Side-chain changes in a minibinder against a Serratia fonticola winged helix-turn-helix protein

Target sequence: MEYIFNDSVIFKENEGLRYKNQSHAAIKLSVLQSGLLAEIIKAQSEPIHRDVLLDRVWERNSYPPSNSSLNHNVAFLRKSLKELGINDAIIAVHRLGFKLGGGG

Starting binder sequence: SARELAFKLFQALDEAKRKGRLSKKLRDEFDGLLDVQVEIYEAIEEGRFQRFTPEEQRVFDKVQAGADDLSEAELQVIVAFFAKIKRAIQ

A model of the two together, with the target as the first chain:
């Protein structure tokens, strides 16, 4: 999949994060990080539940499901996108999961 | 980094929980820490909580070295460290 944040930062599932005007990835993402971001983007404006993310990303890729690992990788993505100028890209929804931020 | 250490500490608690090695009290405290794990990471990355007690340093060094045999007392040291941060950010 491919997605663009604020018409400035491109996510491509096999390549990671890069600026739109550059051909090289600025930040490479792990399999878990790429899958996690892709699932959040596919849910669009709807929150996606933690258990759904653990099933589709962790278990489907043969990783032990873990809320600690999920939280760790959300923190990594939030920091990575912020470093590229994309603030609040992932929003925590209390007692449910995560959703894509409004402005991306 | 500080985030990598924090992740390894959370992984040690998570592994202990999966293996049934956390008492009910420690398990409940760990579950409460998971609710604010992202906020804990952000506080640590701001440069807060960089000084460790001698016992914290000893336990954290064991975790960084890959120890998989932490005692209940050592697991409590990790939980107490994160609980201190949780209280400070509330």
């Amino acid at each position: 999949m491919e997605y663009i944040f604020n018409d400035s930062v491109i996510f491509k599932e096999n390549e990671g994060l890069r600026y739109k005007n550059q051909s090289h990835a600025a930040i490479k993402l792990s399999v878990l990080q790429s899958g996690l971001l892709a699932e959040i983007i596919k849910a669009q404006s709807e929150p996606i539940h933690r258990d759904v993310l653990l099933d589709r990303v962790w278990e489907r890729n043969s990783y032990p499901p873990s809320n600690s690992s999920l939280n760790h990788n959300v923190a990594f993505l939030r920091k990575s996108l912020k470093e590229l100028g994309i603030n609040d890209a992932i929003i925590a929804v209390h007692r449910l999961g995560f959703k894509l931020g409004g402005g991306g | 980094s500080a985030r990598e250490l924090a992740f390894k500490l959370f992984q040690a608690l998570d592994e202990a929980k999966r293996k049934g090695r956390l008492s009910k009290k420690l398990r409940d405290e760990f579950d409460g820490l998971l609710d604010v794990q992202v906020e804990i990471y952000e506080a640590i990355e701001e440069g807060r909580f960089q000084r460790f007690t001698p016992e914290e340093q000893r336990v954290f060094d064991k975790v960084q070295a890959g120890a998989d045999d932490l005692s209940e007392a050592e697991l409590q040291v990790i939980v107490a460290f994160f609980a201190k941060i949780k209280r400070a950010i509330q």

The target is a winged helix-turn-helix domain-containing protein from Serratia fonticola, possibly represented here by a single domain. The site centres on a helical stretch from target Asn67 to Lys82, with Ser66, Arg50 and the strand residue Phe98 nearby. The 90-residue binder faces it with helix 1 (including positions 3, 7 and 14) and helix 2 (including 37, 38, 41, 42 and 45). Every structure and binding outcome described here is computed, not measured. Each mutant is built on, and compared with, the best design so far, called the template.

The binder change p.Phe7Leu replaces a helix 1 ring that packs against target His72. The predicted affinity of this mutant comes out far ahead of the starting design. Leu7 still touches His72, while binder Arg3 leaves the like-charged target Lys79 and hydrogen bonds to His72, and binder Asp14 switches from target Ser66 to Ser68. The smaller side chain probably lets helix 1 settle more comfortably. This mutant becomes the template.

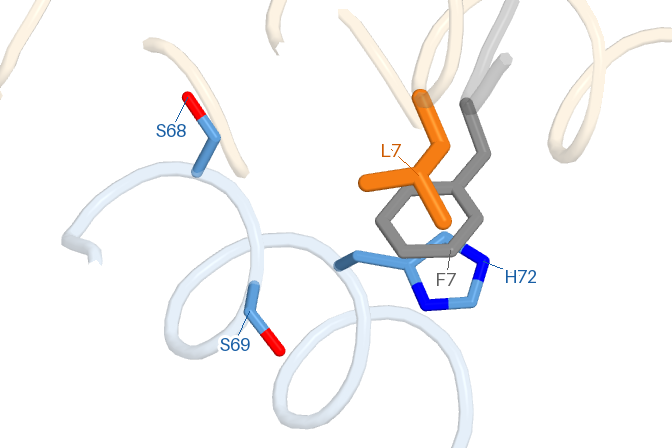
The p.Phe7Leu change beside target Ser68, Ser69 and His72, with the old side chain gray, the new one orange and target residues blue. The close-ups each come from a single predicted structure, whose polar contacts are dashed; the text counts only contacts that most of the models share.

In p.Arg3Glu + p.Glu45Phe + p.Asp68Ser, Arg3 starts out against target His72 and Phe76, Glu45 forms a salt bridge with target Lys79, and the binder's loop residue Asp68 has no stable contact. The predicted binding outlook is positive. Phe45 spreads over target His72, Ala75, Phe76 and Lys79, Glu3 hydrogen bonds to His72 through its backbone, and binder Ser68 stays uninvolved. Covering a largely nonpolar patch plausibly outweighs the lost salt bridge, although no change is isolated here. All three are carried forward.

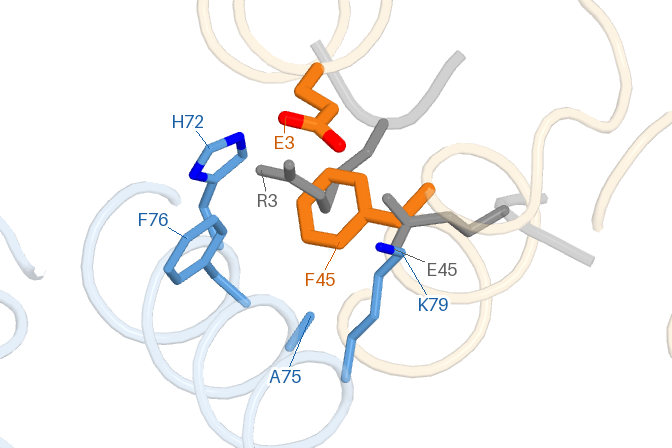
The p.Glu45Phe and p.Arg3Glu changes with target His72, Ala75, Phe76 and Lys79.

The mutant p.Leu7Arg + p.Phe10Leu + p.Phe45Glu alters Leu7, now resting on target Ser68, Ser69 and His72, Phe10, which grazes Ser68, and the newly placed Phe45. Under these changes, predicted binding is much worse. Arg7 retains only His72, Leu10 remains marginal, and Glu45 recovers the Lys79 salt bridge but leaves the rest of the patch. Charged residues seem to be poor substitutes for nonpolar packing at these positions.

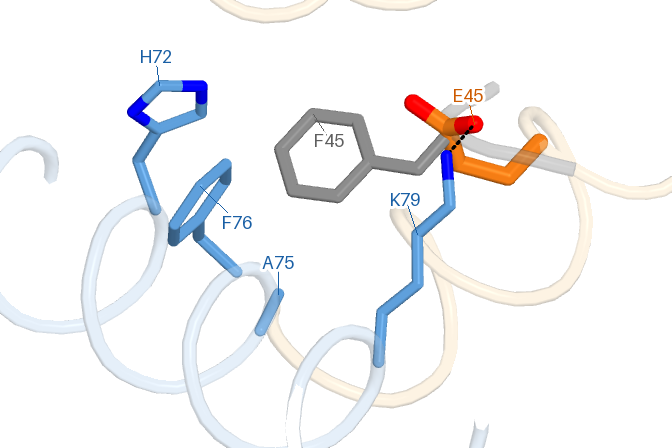
The p.Phe45Glu change with target His72, Ala75, Phe76 and Lys79.

The pair p.Gln37Asn + p.Tyr41Val lies in the middle of helix 2. Gln37 hydrogen bonds to target Ser68 and Asn71, and Tyr41 bonds to the Ser68 backbone while lying against Asn71, His72 and Ala75. The pair is notable because it is predicted to impair binding severely. No reliable binding arrangement emerges, so new contacts cannot be described. A shorter amide and the removal of the phenol may leave the target out of reach.

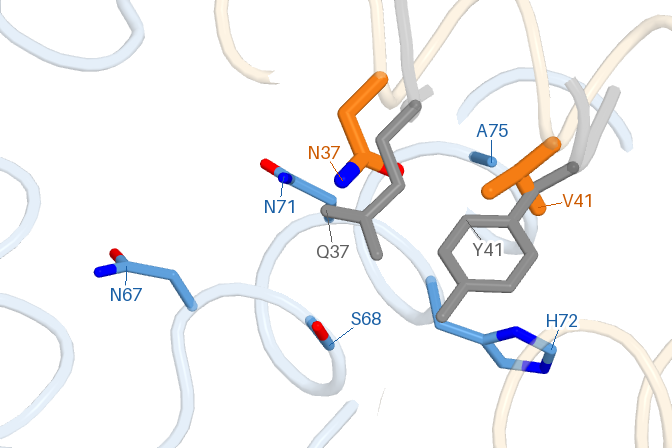
The p.Tyr41Val and p.Gln37Asn changes near target Ser68, Asn71, His72 and Ala75.

With p.Glu4Asp + p.Tyr41Trp + p.Phe45Leu, both aromatic contacts on helix 2 change, along with Glu4, which has no regular partner. Modelled recognition of the target is far poorer. Trp41 keeps target Asn71 and His72 but loses Ala75 and the Ser68 bond, Leu45 reaches only Ala75 and Lys79, and Asp4 remains free. Hydrophobicity alone is apparently insufficient, and side-chain shape and the tyrosine hydroxyl may both matter.

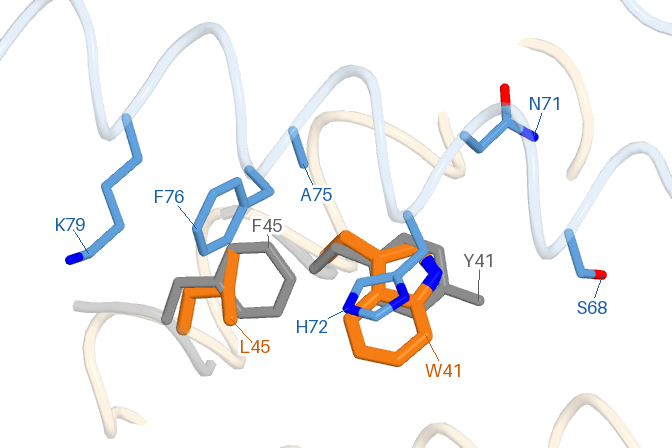
The p.Tyr41Trp and p.Phe45Leu changes with target Ser68, Asn71, His72, Ala75, Phe76 and Lys79.

The single change p.Val38Ala trims a helix 2 residue that sits on target Asn71, Val74 and Ala75. Set against the template, its predicted affinity falls far behind. Ala38 no longer reaches Ala75, and binder Leu7 and Asp14 lose contacts with target Ser69 and Ser68, respectively. A new salt bridge from binder Glu39 to target Arg78 does not compensate, suggesting that position 38 needs nonpolar bulk.

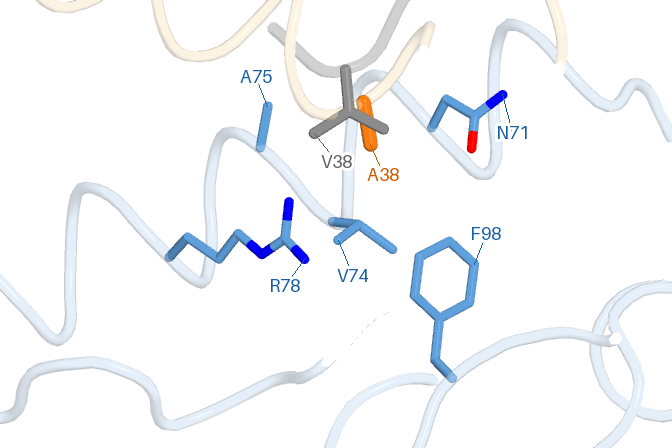
The p.Val38Ala change with target Asn71, Val74, Ala75, Arg78 and Phe98.

The combination p.Leu7Asn + p.Val38Ala + p.Tyr41Trp affects the helix 1 contact with target Ser68, Ser69 and His72, and two helix 2 residues that share Asn71 and Ala75. The computed outlook for binding is strongly negative. Asn7 makes no lasting contact, and neither Ala38 nor Trp41 touches Ala75. Since p.Val38Ala is already very costly alone, the effects of the other two changes cannot be judged.

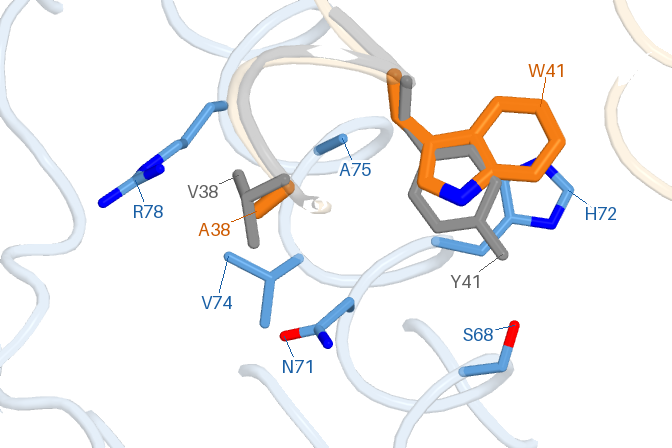
The p.Tyr41Trp and p.Val38Ala changes near target Ser68, Asn71, His72, Val74 and Ala75.

In p.Leu7Ile + p.Asp14Ala, both original residues contact target Ser68, Leu7 as part of its packing and Asp14 through a hydrogen bond. With this pair, binding is expected to be much weaker. Ile7 touches only target His72, and Ala14 has no steady partner. Branching nearer the backbone may fit less well than leucine, but the lost hydrogen bond could equally be responsible.

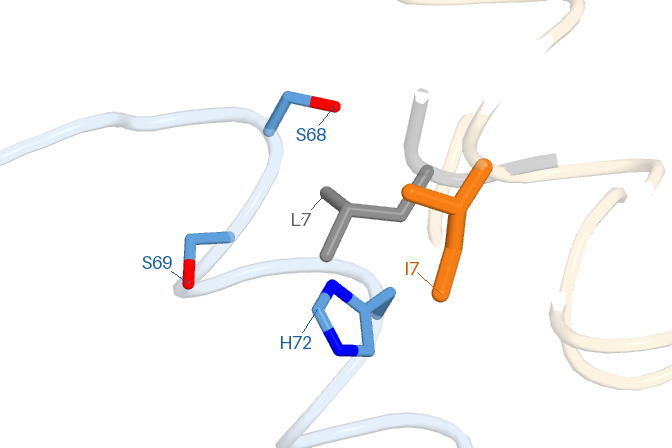
The p.Leu7Ile change with target Ser68, Ser69 and His72.

The mutant p.Glu4Ala + p.Leu7Met pairs the non-contacting Glu4 with another replacement of the leucine on target Ser68, Ser69 and His72. It merits attention because it greatly weakens predicted binding. Ala4 stays off the target, Met7 holds only His72, and binder Asp14 loses its bond to Ser68. A flexible, unbranched chain may seat helix 1 less firmly, though an indirect effect of Ala4 is not excluded.

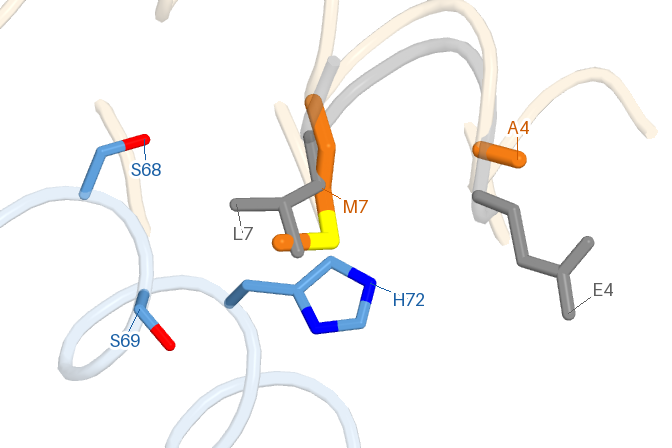
The p.Leu7Met and p.Glu4Ala changes with target Ser68, Ser69 and His72.

The set p.Tyr41Glu + p.Glu42Asp + p.Phe45Glu replaces the two rings flanking target His72 and Ala75 and shortens Glu42, which touches Ala75 and pairs with target Arg78. Predicted recognition is much poorer, and the binder shifts position. Glu41 hydrogen bonds to His72, Asp42 pairs with Lys79 instead, and Glu45 only brushes that lysine. Extra acids might seem suited to the target's basic residues, but they probably cannot replace the aromatic packing.

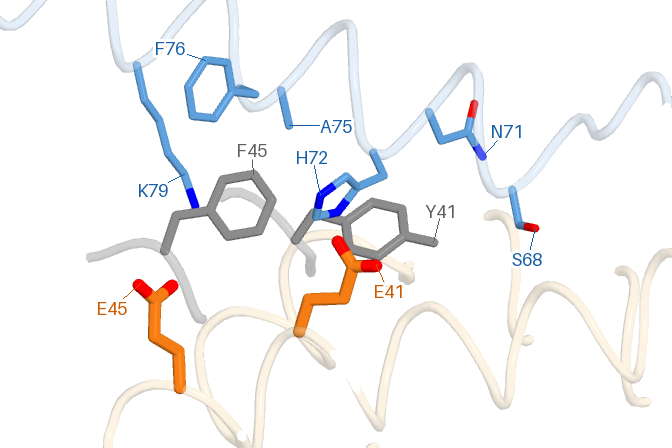
The p.Tyr41Glu and p.Phe45Glu changes near target Asn71, His72, Ala75, Phe76 and Lys79.

Along helix 1, p.Glu3Gly + p.Leu7Ile + p.Phe10Arg alters two residues that contact target His72 and one at the edge of Ser68. The computed affinity trails the template by a wide margin. The complex is too uncertain for contacts to be assigned. Glycine tends to destabilize helices, and arginine adds charge near the interface, but the individual contributions are unknown.

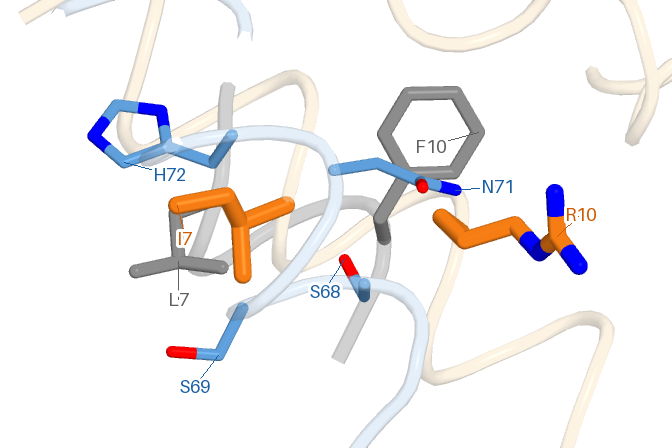
The p.Leu7Ile and p.Phe10Arg changes with target Ser68, Ser69, Asn71 and His72.

On its own, p.Glu3Leu replaces the acidic residue whose backbone hydrogen bonds to target His72. The predicted binding outlook is strongly negative. Leu3 packs against His72, but that bond disappears, as do the bonds from binder Asp14 and Tyr41 to target Ser68. Glutamate may help through its charge or by stabilizing the start of helix 1, although the contacts do not fully explain so large an effect.

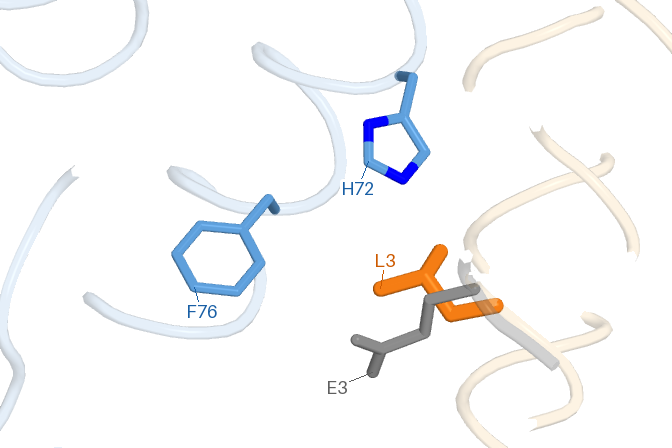
The p.Glu3Leu change with target His72 and Phe76.

The change p.Phe45Asn removes only the ring covering target His72, Ala75, Phe76 and Lys79. Under this change, modelled binding is far worse. Asn45 touches just Lys79, and binder Glu3, Leu7 and Tyr41 each lose a contact. With position 45 now tested alone, the result supports the inference that its ring helps anchor the wider interface.

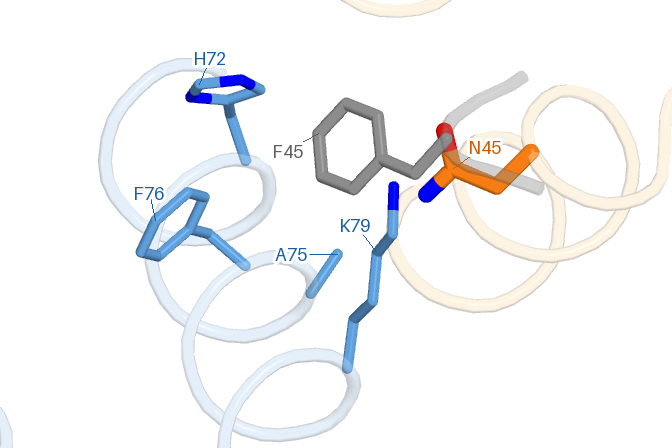
The p.Phe45Asn change with target His72, Ala75, Phe76 and Lys79.

The mutant p.Gln37Phe + p.Glu42Gln + p.Phe45Gln changes the amide bonded to target Ser68 and Asn71, the acid paired with Arg78, and the ring beside Phe76. It is informative because predicted binding drops sharply. No dependable placement of the binder is obtained. A ring now occupies the polar position and an amide the nonpolar one, probably mismatching both, while the Arg78 salt bridge is no longer possible.

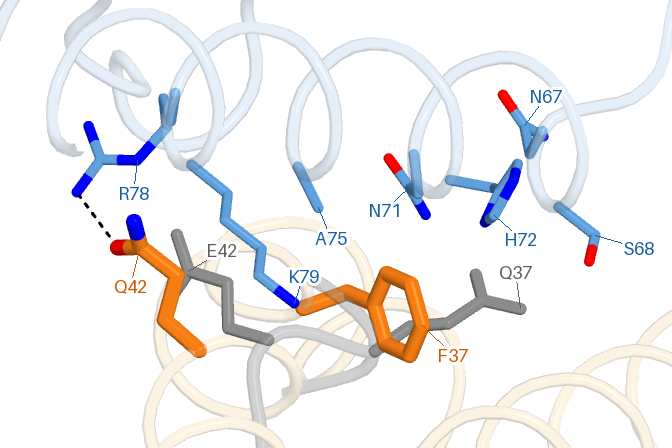
The p.Gln37Phe and p.Glu42Gln changes near target Ser68, Asn71, Ala75 and Arg78.

In p.Arg18Ala + p.Val38Ile, Arg18 of helix 1 has no persistent target contact, whereas Val38 rests on target Asn71, Val74 and Ala75. Predicted recognition of the target is better. Ile38 preserves those contacts and extends to target Phe98, while Ala18 remains uninvolved. Fuller nonpolar packing is the likely reason, consistent with the cost of alanine at 38, though a contribution from Ala18 is possible. Both changes enter the template.

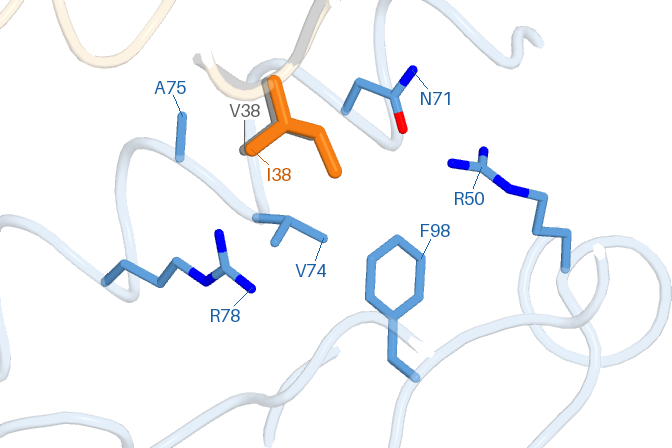
The p.Val38Ile change with target Asn71, Val74, Ala75 and Phe98.

The combination p.Gln37Glu + p.Ile38Asp + p.Glu42Asp alters the helix 2 residues facing, respectively, target Ser68 and Asn71, the Val74 and Phe98 patch, and Arg78. Its predicted affinity comes out far behind the template. The model gives no trustworthy bound arrangement. Placing a carboxylate against nonpolar residues is probably costly, and the clustered acids may repel one another.

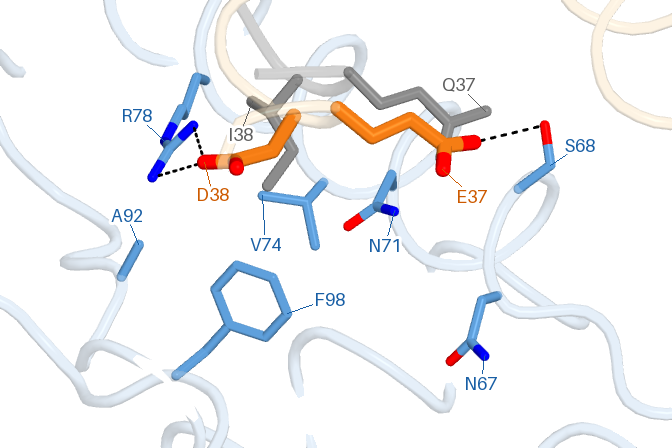
The p.Ile38Asp and p.Gln37Glu changes near target Ser68, Asn71, Val74, Arg78 and Phe98.

The best design overall carries p.Arg3Glu + p.Phe7Leu + p.Arg18Ala + p.Val38Ile + p.Glu45Phe + p.Asp68Ser. It is predicted to bind far better than the starting design, with a confidently modelled interface.

Final binder sequence: SAEELALKLFQALDEAKAKGRLSKKLRDEFDGLLDVQIEIYEAIFEGRFQRFTPEEQRVFDKVQAGASDLSEAELQVIVAFFAKIKRAIQ

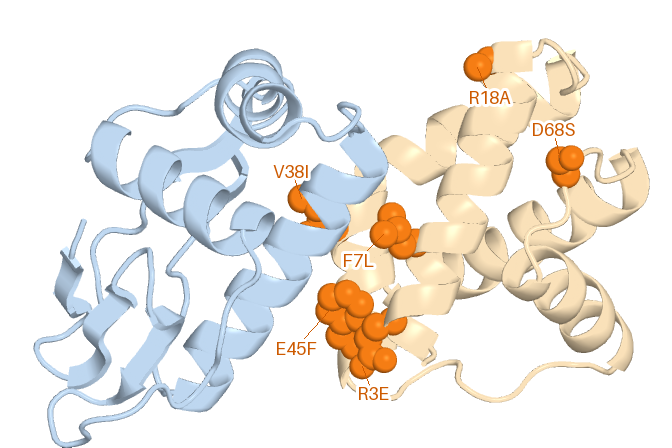
The whole final complex, with the target pale blue, the binder pale orange and side chains that differ from the start as orange spheres.

For this target, the predictions favor closely fitted nonpolar side chains surrounded by specific polar contacts. On binder helix 2, they favor phenylalanine at 45 over target His72, Ala75, Phe76 and Lys79, and a branched aliphatic residue at 38, with isoleucine reaching Phe98. On helix 1, they favor leucine at 7 against target Ser68, Ser69 and His72, and glutamate over leucine at 3. The favored design also retains binder Asp14, Gln37 and Tyr41 as hydrogen-bonding partners for target Ser68, with Gln37 also bonding to Asn71, and Glu42 paired with target Arg78. These four were changed only in combination, so their separate importance is less certain. The predictions argue against phenylalanine at 7, alanine at 38, small or polar residues at 45, and trading nonpolar packing for extra charge, even where a salt bridge forms.